Redesigning a minibinder against TsaE

The starting design is a 75-residue minibinder that lays two helices against TsaE, a bacterial protein of tRNA threonylcarbamoyladenosine biosynthesis. Every structure and binding effect described here is computed, not measured.

Target sequence: MRKTTSTEATKKLGQTLAPYLHEGDVVVLSGDLGAGKTQFVQGVAAGLGITDDVVSPTFNIVIEYSSGSVPLYHFDLYRLEDASELEDVGYYDLVEGDGVAFLEWGEKFPEELPYGYLDVSITVSDDGSRVVRVHSVGDRARQLLCVWSNDSRSHLVKTSSKLN

Starting design: SAEIRARFKENMREVMEKFLELGREYRAELEEAGEDDEERMEELMEEPDELTDEMIEELREVVQEYREELARAAQ

At one end of the interface, binder Tyr26, Leu30 and Pro48 gather around Phe59 in a target loop. In the middle, binder Met16 lies on a target strand, while binder Ile56 and Leu59 cover target Val89. At the other end, basic binder side chains meet target Glu64, Glu87, Asp93 and Asp98. Each mutant is made from, and compared with, the best design so far, called the parent.

My guess from the prediction is that F8H with R67V greatly weakens binding. Binder Phe8, in the first helix, rests on target Asp93 and Leu94, whereas histidine only grazes Asp93. In the second helix, valine cannot replace the salt bridges from binder Arg67 to target Glu87 and Asp93. Either loss could be responsible.

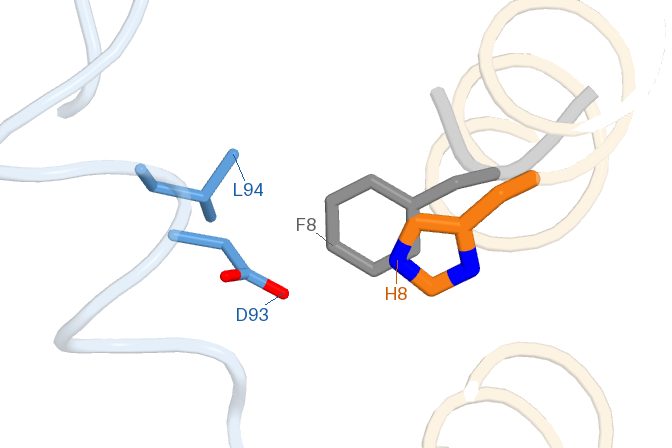
F8H beside target Asp93 and Leu94, with the old side chain gray, the new one orange and target residues blue. The close-ups each come from a single predicted structure, whose polar contacts are dashed; the text goes by what most predictions agree on, which may be fewer bonds.

R13N with M16K leaves predicted affinity diminished versus the parent. Asparagine gives up binder Arg13's salt bridge to target Glu64. Lysine keeps methionine's contact with target Val62 and Ile63, but brings a charge to nonpolar side chains, which may add to the cost.

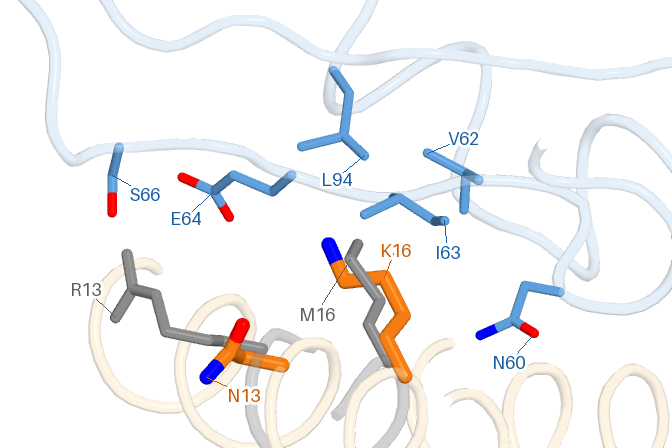
M16K and R13N near target Val62, Ile63 and Glu64.

With I56S and L59R introduced, modelled affinity falls sharply. The mutant cannot be placed reliably on the target, so there are no new contacts to read. Both original side chains cover target Val89, and a small polar residue beside a charged one probably makes a poor cover for that hydrophobic surface.

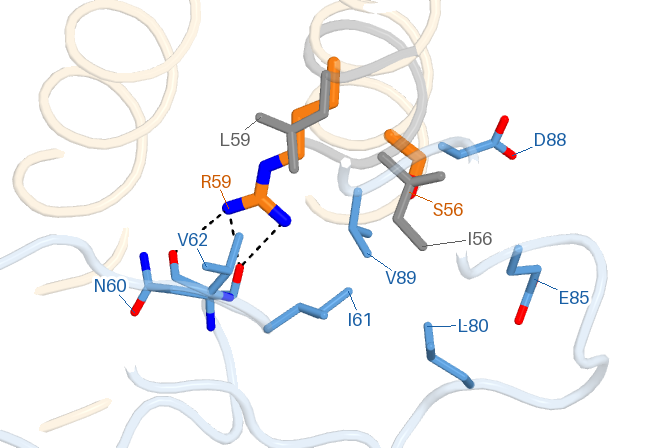
L59R and I56S with target Ile61, Leu80, Asp88 and Val89.

Following T52V, M55Q and R60K, all in the second helix, predicted binding is enhanced. Valine loses threonine's hydrogen bond to the target Phe59 backbone but stays against target Ile61 and Arg79. Binder position 55 shifts from target Asn60 to Ile61, which binder Ile56 now touches too. Lysine keeps the backbone hydrogen bond with target Asp88 without arginine's salt bridge. Better packing may outweigh the polar losses, though no single mutation can take the credit. This mutant becomes the parent.

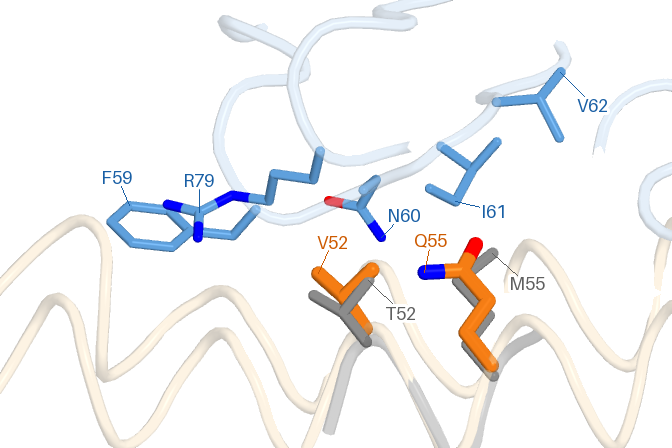
T52V and M55Q near target Phe59, Asn60, Ile61 and Arg79.

Modelled next are F19A and L59Q, which appear to impair binding. Binder position 19 bonds to target Asn60 through the backbone, and this survives with alanine. Glutamine still touches target Val89 and adds a hydrogen bond to its backbone, but that may not repay the cost of taking an amide out of water.

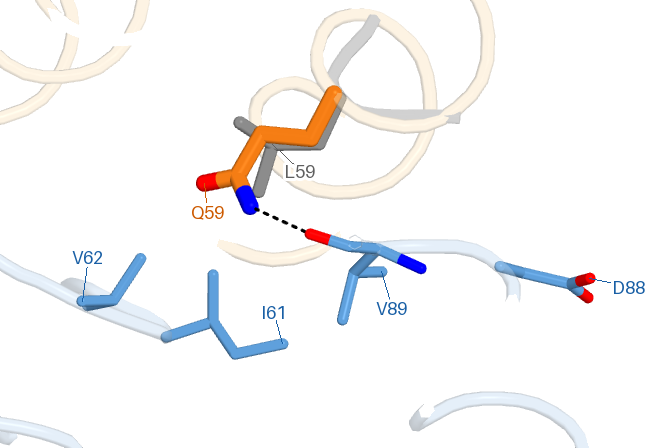
L59Q beside target Asp88 and Val89.

The computed binding call for Y26V with E69D is essentially no change. Valine only brushes target Phe59, where tyrosine makes firm contact, and binder position 69 has no lasting partner either way. The large ring seems dispensable, but the parent is kept.

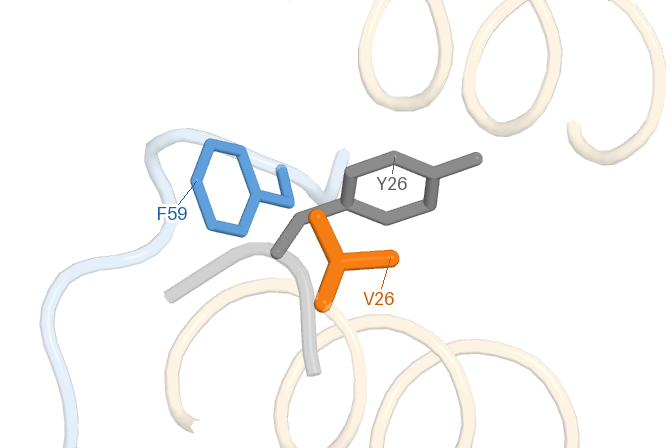
Y26V next to target Phe59.

I expect Q55L with R67H to weaken binding considerably. Leucine loses glutamine's contact with target Ile61. Histidine hydrogen-bonds to target Asp93 but, being shorter and mostly neutral, does not reproduce arginine's salt bridges to that residue and target Glu87. Charge pairing may matter here, although the two effects cannot be separated.

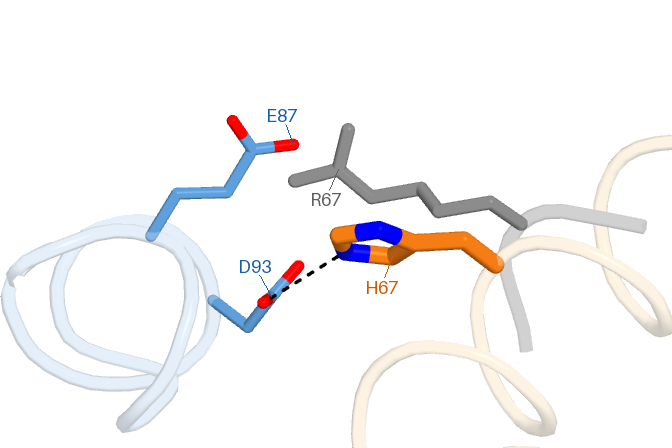
R67H with target Glu87 and Asp93.

For F8V with R13L, predicted affinity is far below the parent's. No trustworthy bound arrangement emerges. The mutations remove the ring resting on target Asp93 and the charge paired with target Glu64, plausibly loosening the first helix's hold.

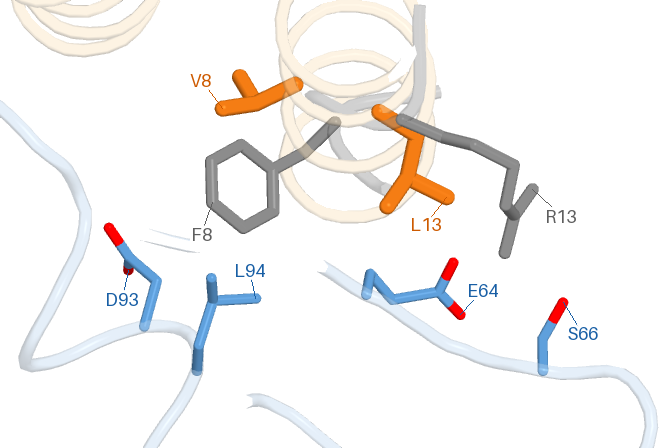
R13L and F8V with target Glu64, Asp93 and Leu94.

With L51A and L59A in place, computed affinity drops steeply. Binder Leu51 has only a glancing contact with target Phe59 to lose. Alanine at binder position 59 hardly reaches target Val89, and binder Gln55 and Ile56 come away from target Ile61. This suggests that the middle of the interface needs bulk as well as nonpolar character.

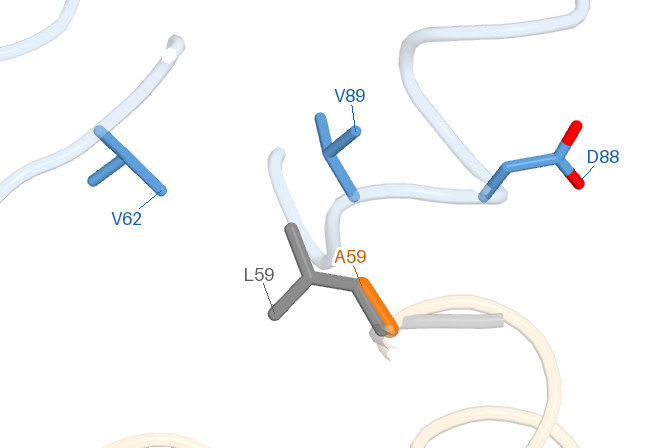
L59A near target Val62, Asp88 and Val89.

Following K9L and F19H, predicted binding is about the same. Leucine forfeits binder Lys9's salt bridge to target Asp98, while histidine preserves the backbone hydrogen bond to target Asn60. Apparently some salt bridges can be spared, perhaps because water competes well for the charges. Neither mutation is carried forward.

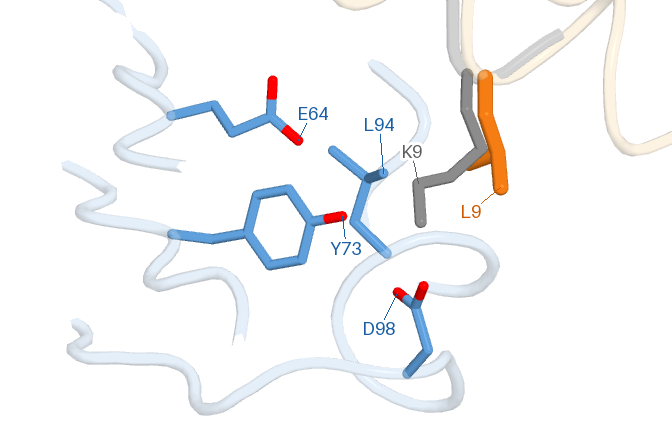
K9L near target Tyr73, Leu94 and Asp98.

When F19W and P48I are modelled, binding appears largely unaffected. Tryptophan retains the backbone bond to target Asn60, and isoleucine sits against target Phe59 as proline does. The larger side chains seem to do the same jobs, and the parent stays.

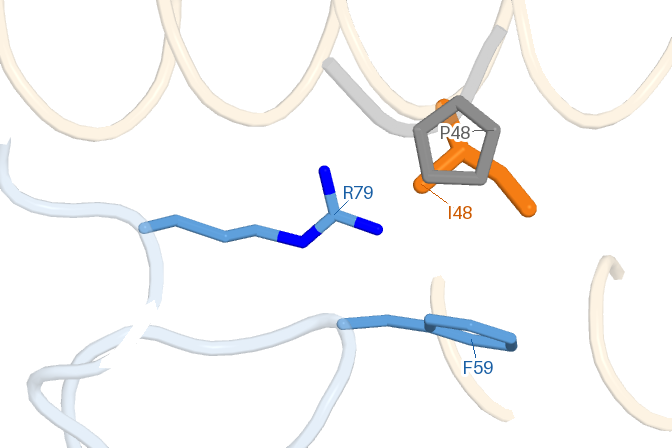
P48I beside target Phe59 and Arg79.

The predicted call for F8L with Y66W is a loss. Both binder positions still lie against target Asp93, so their own contacts do not explain the result. Nearby, binder Arg5 loses its salt bridge to target Asp98, but that also happens in the neutral K9L and F19H mutant.

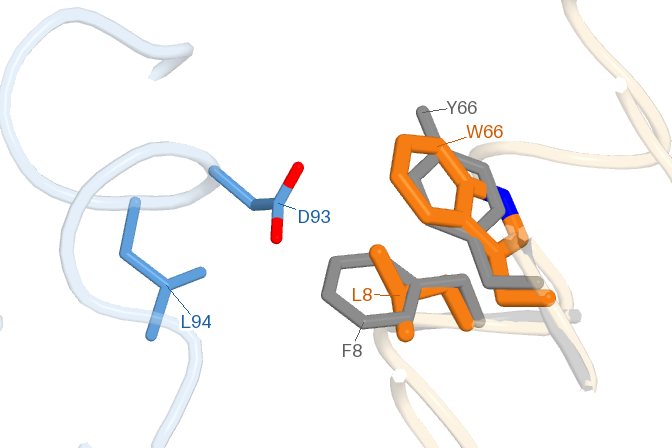
F8L and Y66W around target Asp93 and Leu94.

My reading of the prediction is that F19L, R27K and L59Q together weaken binding severely. Leucine keeps the backbone bond to target Asn60. Lysine stays on target Phe59 but lacks arginine's contacts with target Val55 and Asn60. Glutamine again sets a polar group against target Val89 and bonds to its backbone, which makes it a recurring suspect.

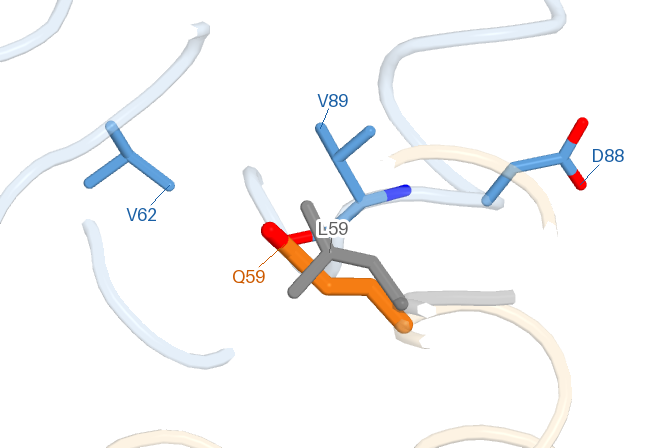
L59Q with target Val62, Asp88 and Val89.

For G23S with R27K, computed affinity is improved over the parent. Binder Gly23, in the first helix, has no stable contact, whereas serine touches target Phe59 and hydrogen-bonds to target Asn60. Lysine trades arginine's contacts for a bond to the target Ser56 backbone, and binder Leu51 and Val52 settle against target Phe59. Serine may be taking over arginine's hydrogen-bonding role while being small enough to fit beside the loop. Both mutations enter the parent.

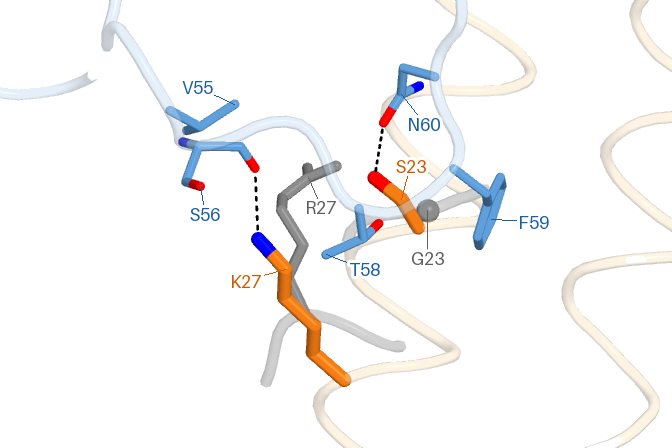
R27K and G23S along target Val55, Ser56, Phe59 and Asn60.

With E29K and L59Q introduced, predicted affinity falls a long way. Binder position 29 makes no sustained contact before or after, which points toward the glutamine, although a charge reversal can act at a distance. It once more bonds to the target Val89 backbone, while neighbouring binder Gln55 exchanges its bonds to the backbone of target Phe59 and Ile61 for Asn60. A new hydrogen bond need not make up for a lost leucine.

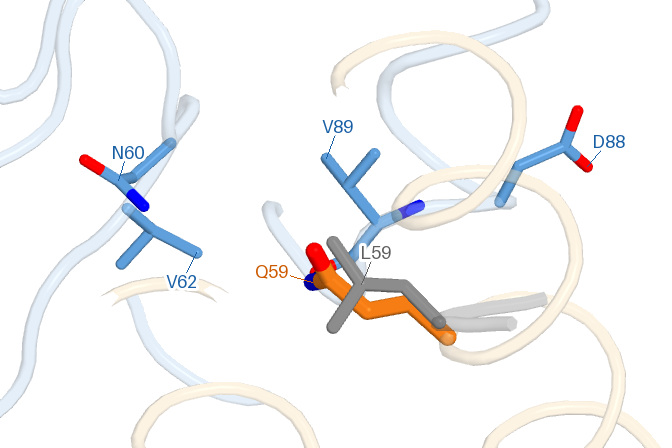
L59Q among target Asn60, Val62, Asp88 and Val89.

Following R5K and Q55Y, modelled binding is much reduced. Lysine has arginine's charge, yet holds neither the target Asp93 backbone nor target Asp98, perhaps for lack of reach. Tyrosine remains against target Asn60 and Ile61, but its hydrogen bonds go to the backbone of target Asn60 and Val62 instead of Phe59 and Ile61. Either change could contribute.

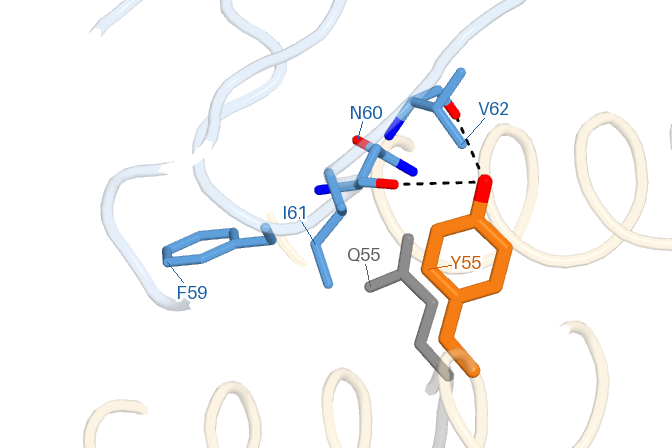
Q55Y beside target Phe59, Asn60, Ile61 and Val62.

Modelled here are Y26V and P48G, which appear to enhance binding. Valine maintains contact with target Phe59, while glycine scarcely meets it. Binder Lys27 and Leu30 now lie against that ring as binder Ser23 and Leu51 leave it, and Lys27 gains a bond to the target Thr58 backbone. Smaller residues may let the loop seat differently. Y26V is neutral in its earlier pairing, but on a different parent, so glycine cannot be credited alone. This mutant becomes the parent.

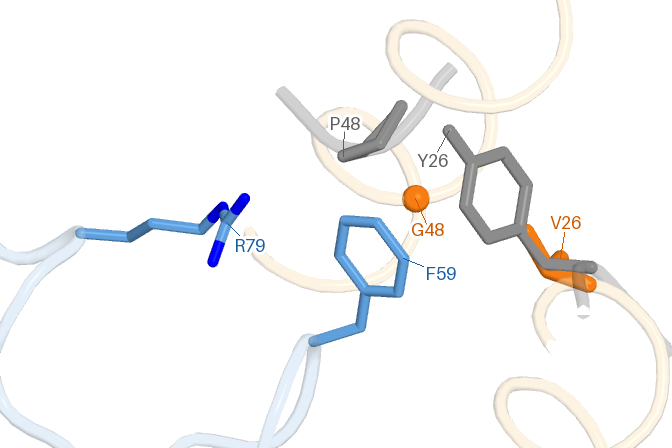
Y26V and P48G with target Phe59 and Arg79.

The computed call for L20R, S23E and Q55K is a large loss. Arginine gives up binder Leu20's close fit on target Ile63 and its backbone bond to target Asn60. Glutamate and lysine both hydrogen-bond to that asparagine, but binder positions 55 and 56 no longer cover target Ile61. The added charges probably disturb nonpolar packing.

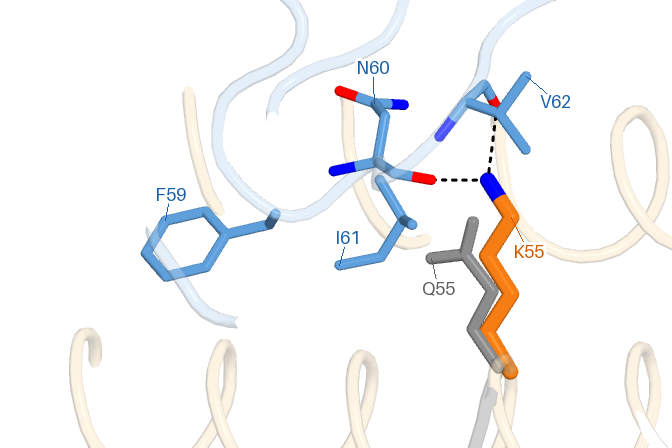
Q55K near target Asn60, Ile61 and Val62.

I expect M16D, L20Y and K27W to weaken binding greatly. Where methionine spans target Val62, Ile63 and Glu64, the short, charged aspartate reaches only Ile63. Tyrosine rests on target Val55 instead of Ile63. Tryptophan still lies on target Thr58 and Phe59 but lacks lysine's bonds to the loop backbone. The first helix seems to lose grip on both strand and loop.

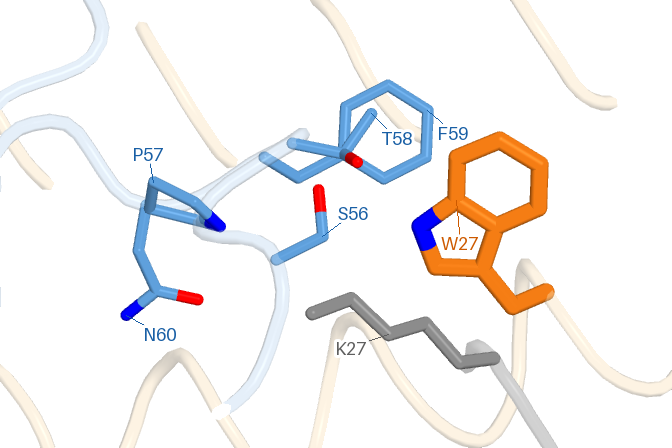
K27W beside target Ser56, Thr58 and Phe59.

The best design overall is the parent formed by adding Y26V and P48G. It carries G23S, Y26V, R27K, P48G, T52V, M55Q and R60K, has a confidently modelled interface, and is predicted to bind far better than the starting design.

Final design: SAEIRARFKENMREVMEKFLELSREVKAELEEAGEDDEERMEELMEEGDELVDEQIEELKEVVQEYREELARAAQ

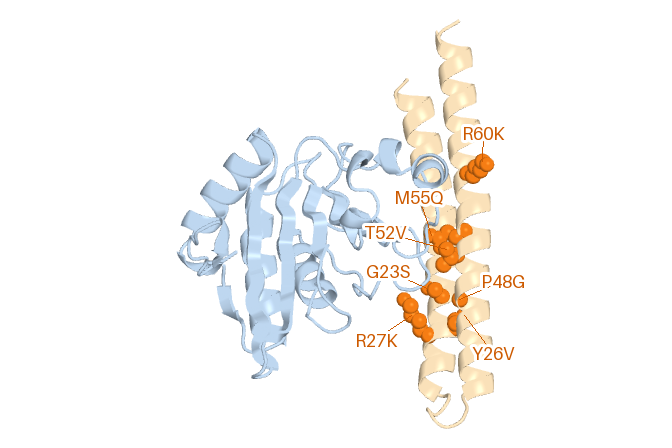
The whole final complex, with the target pale blue, the binder pale orange and side chains that differ from the start as orange spheres.

Against this target, the predictions favor a hydrophobic centre: binder Ile56 and Leu59 over target Val89, and binder Met16 and Leu20 on the strand around target Ile63. Avoid polar, charged or very small replacements there. Every mutant that replaces binder Leu59 fares worse, although each also carries another change.

Around target Phe59, Asn60 and Ile61, they favor compact residues at binder positions 26, 48 and 52, together with hydrogen bonds from binder Ser23, Lys27 and Gln55. Leucine, tyrosine and lysine at binder position 55 appear only in mutants predicted to bind far more weakly, while binder position 19 accepts several aromatic rings.

At the acidic end, they favor keeping binder Arg5 for target Asp93 and Asp98, binder Arg13 for target Glu64, and binder Arg67 for target Glu87 and Asp93, with binder Phe8 and Tyr66 packed alongside. Binder Lys9 seems more expendable. Throughout, they favor polar contacts that leave the central nonpolar packing intact.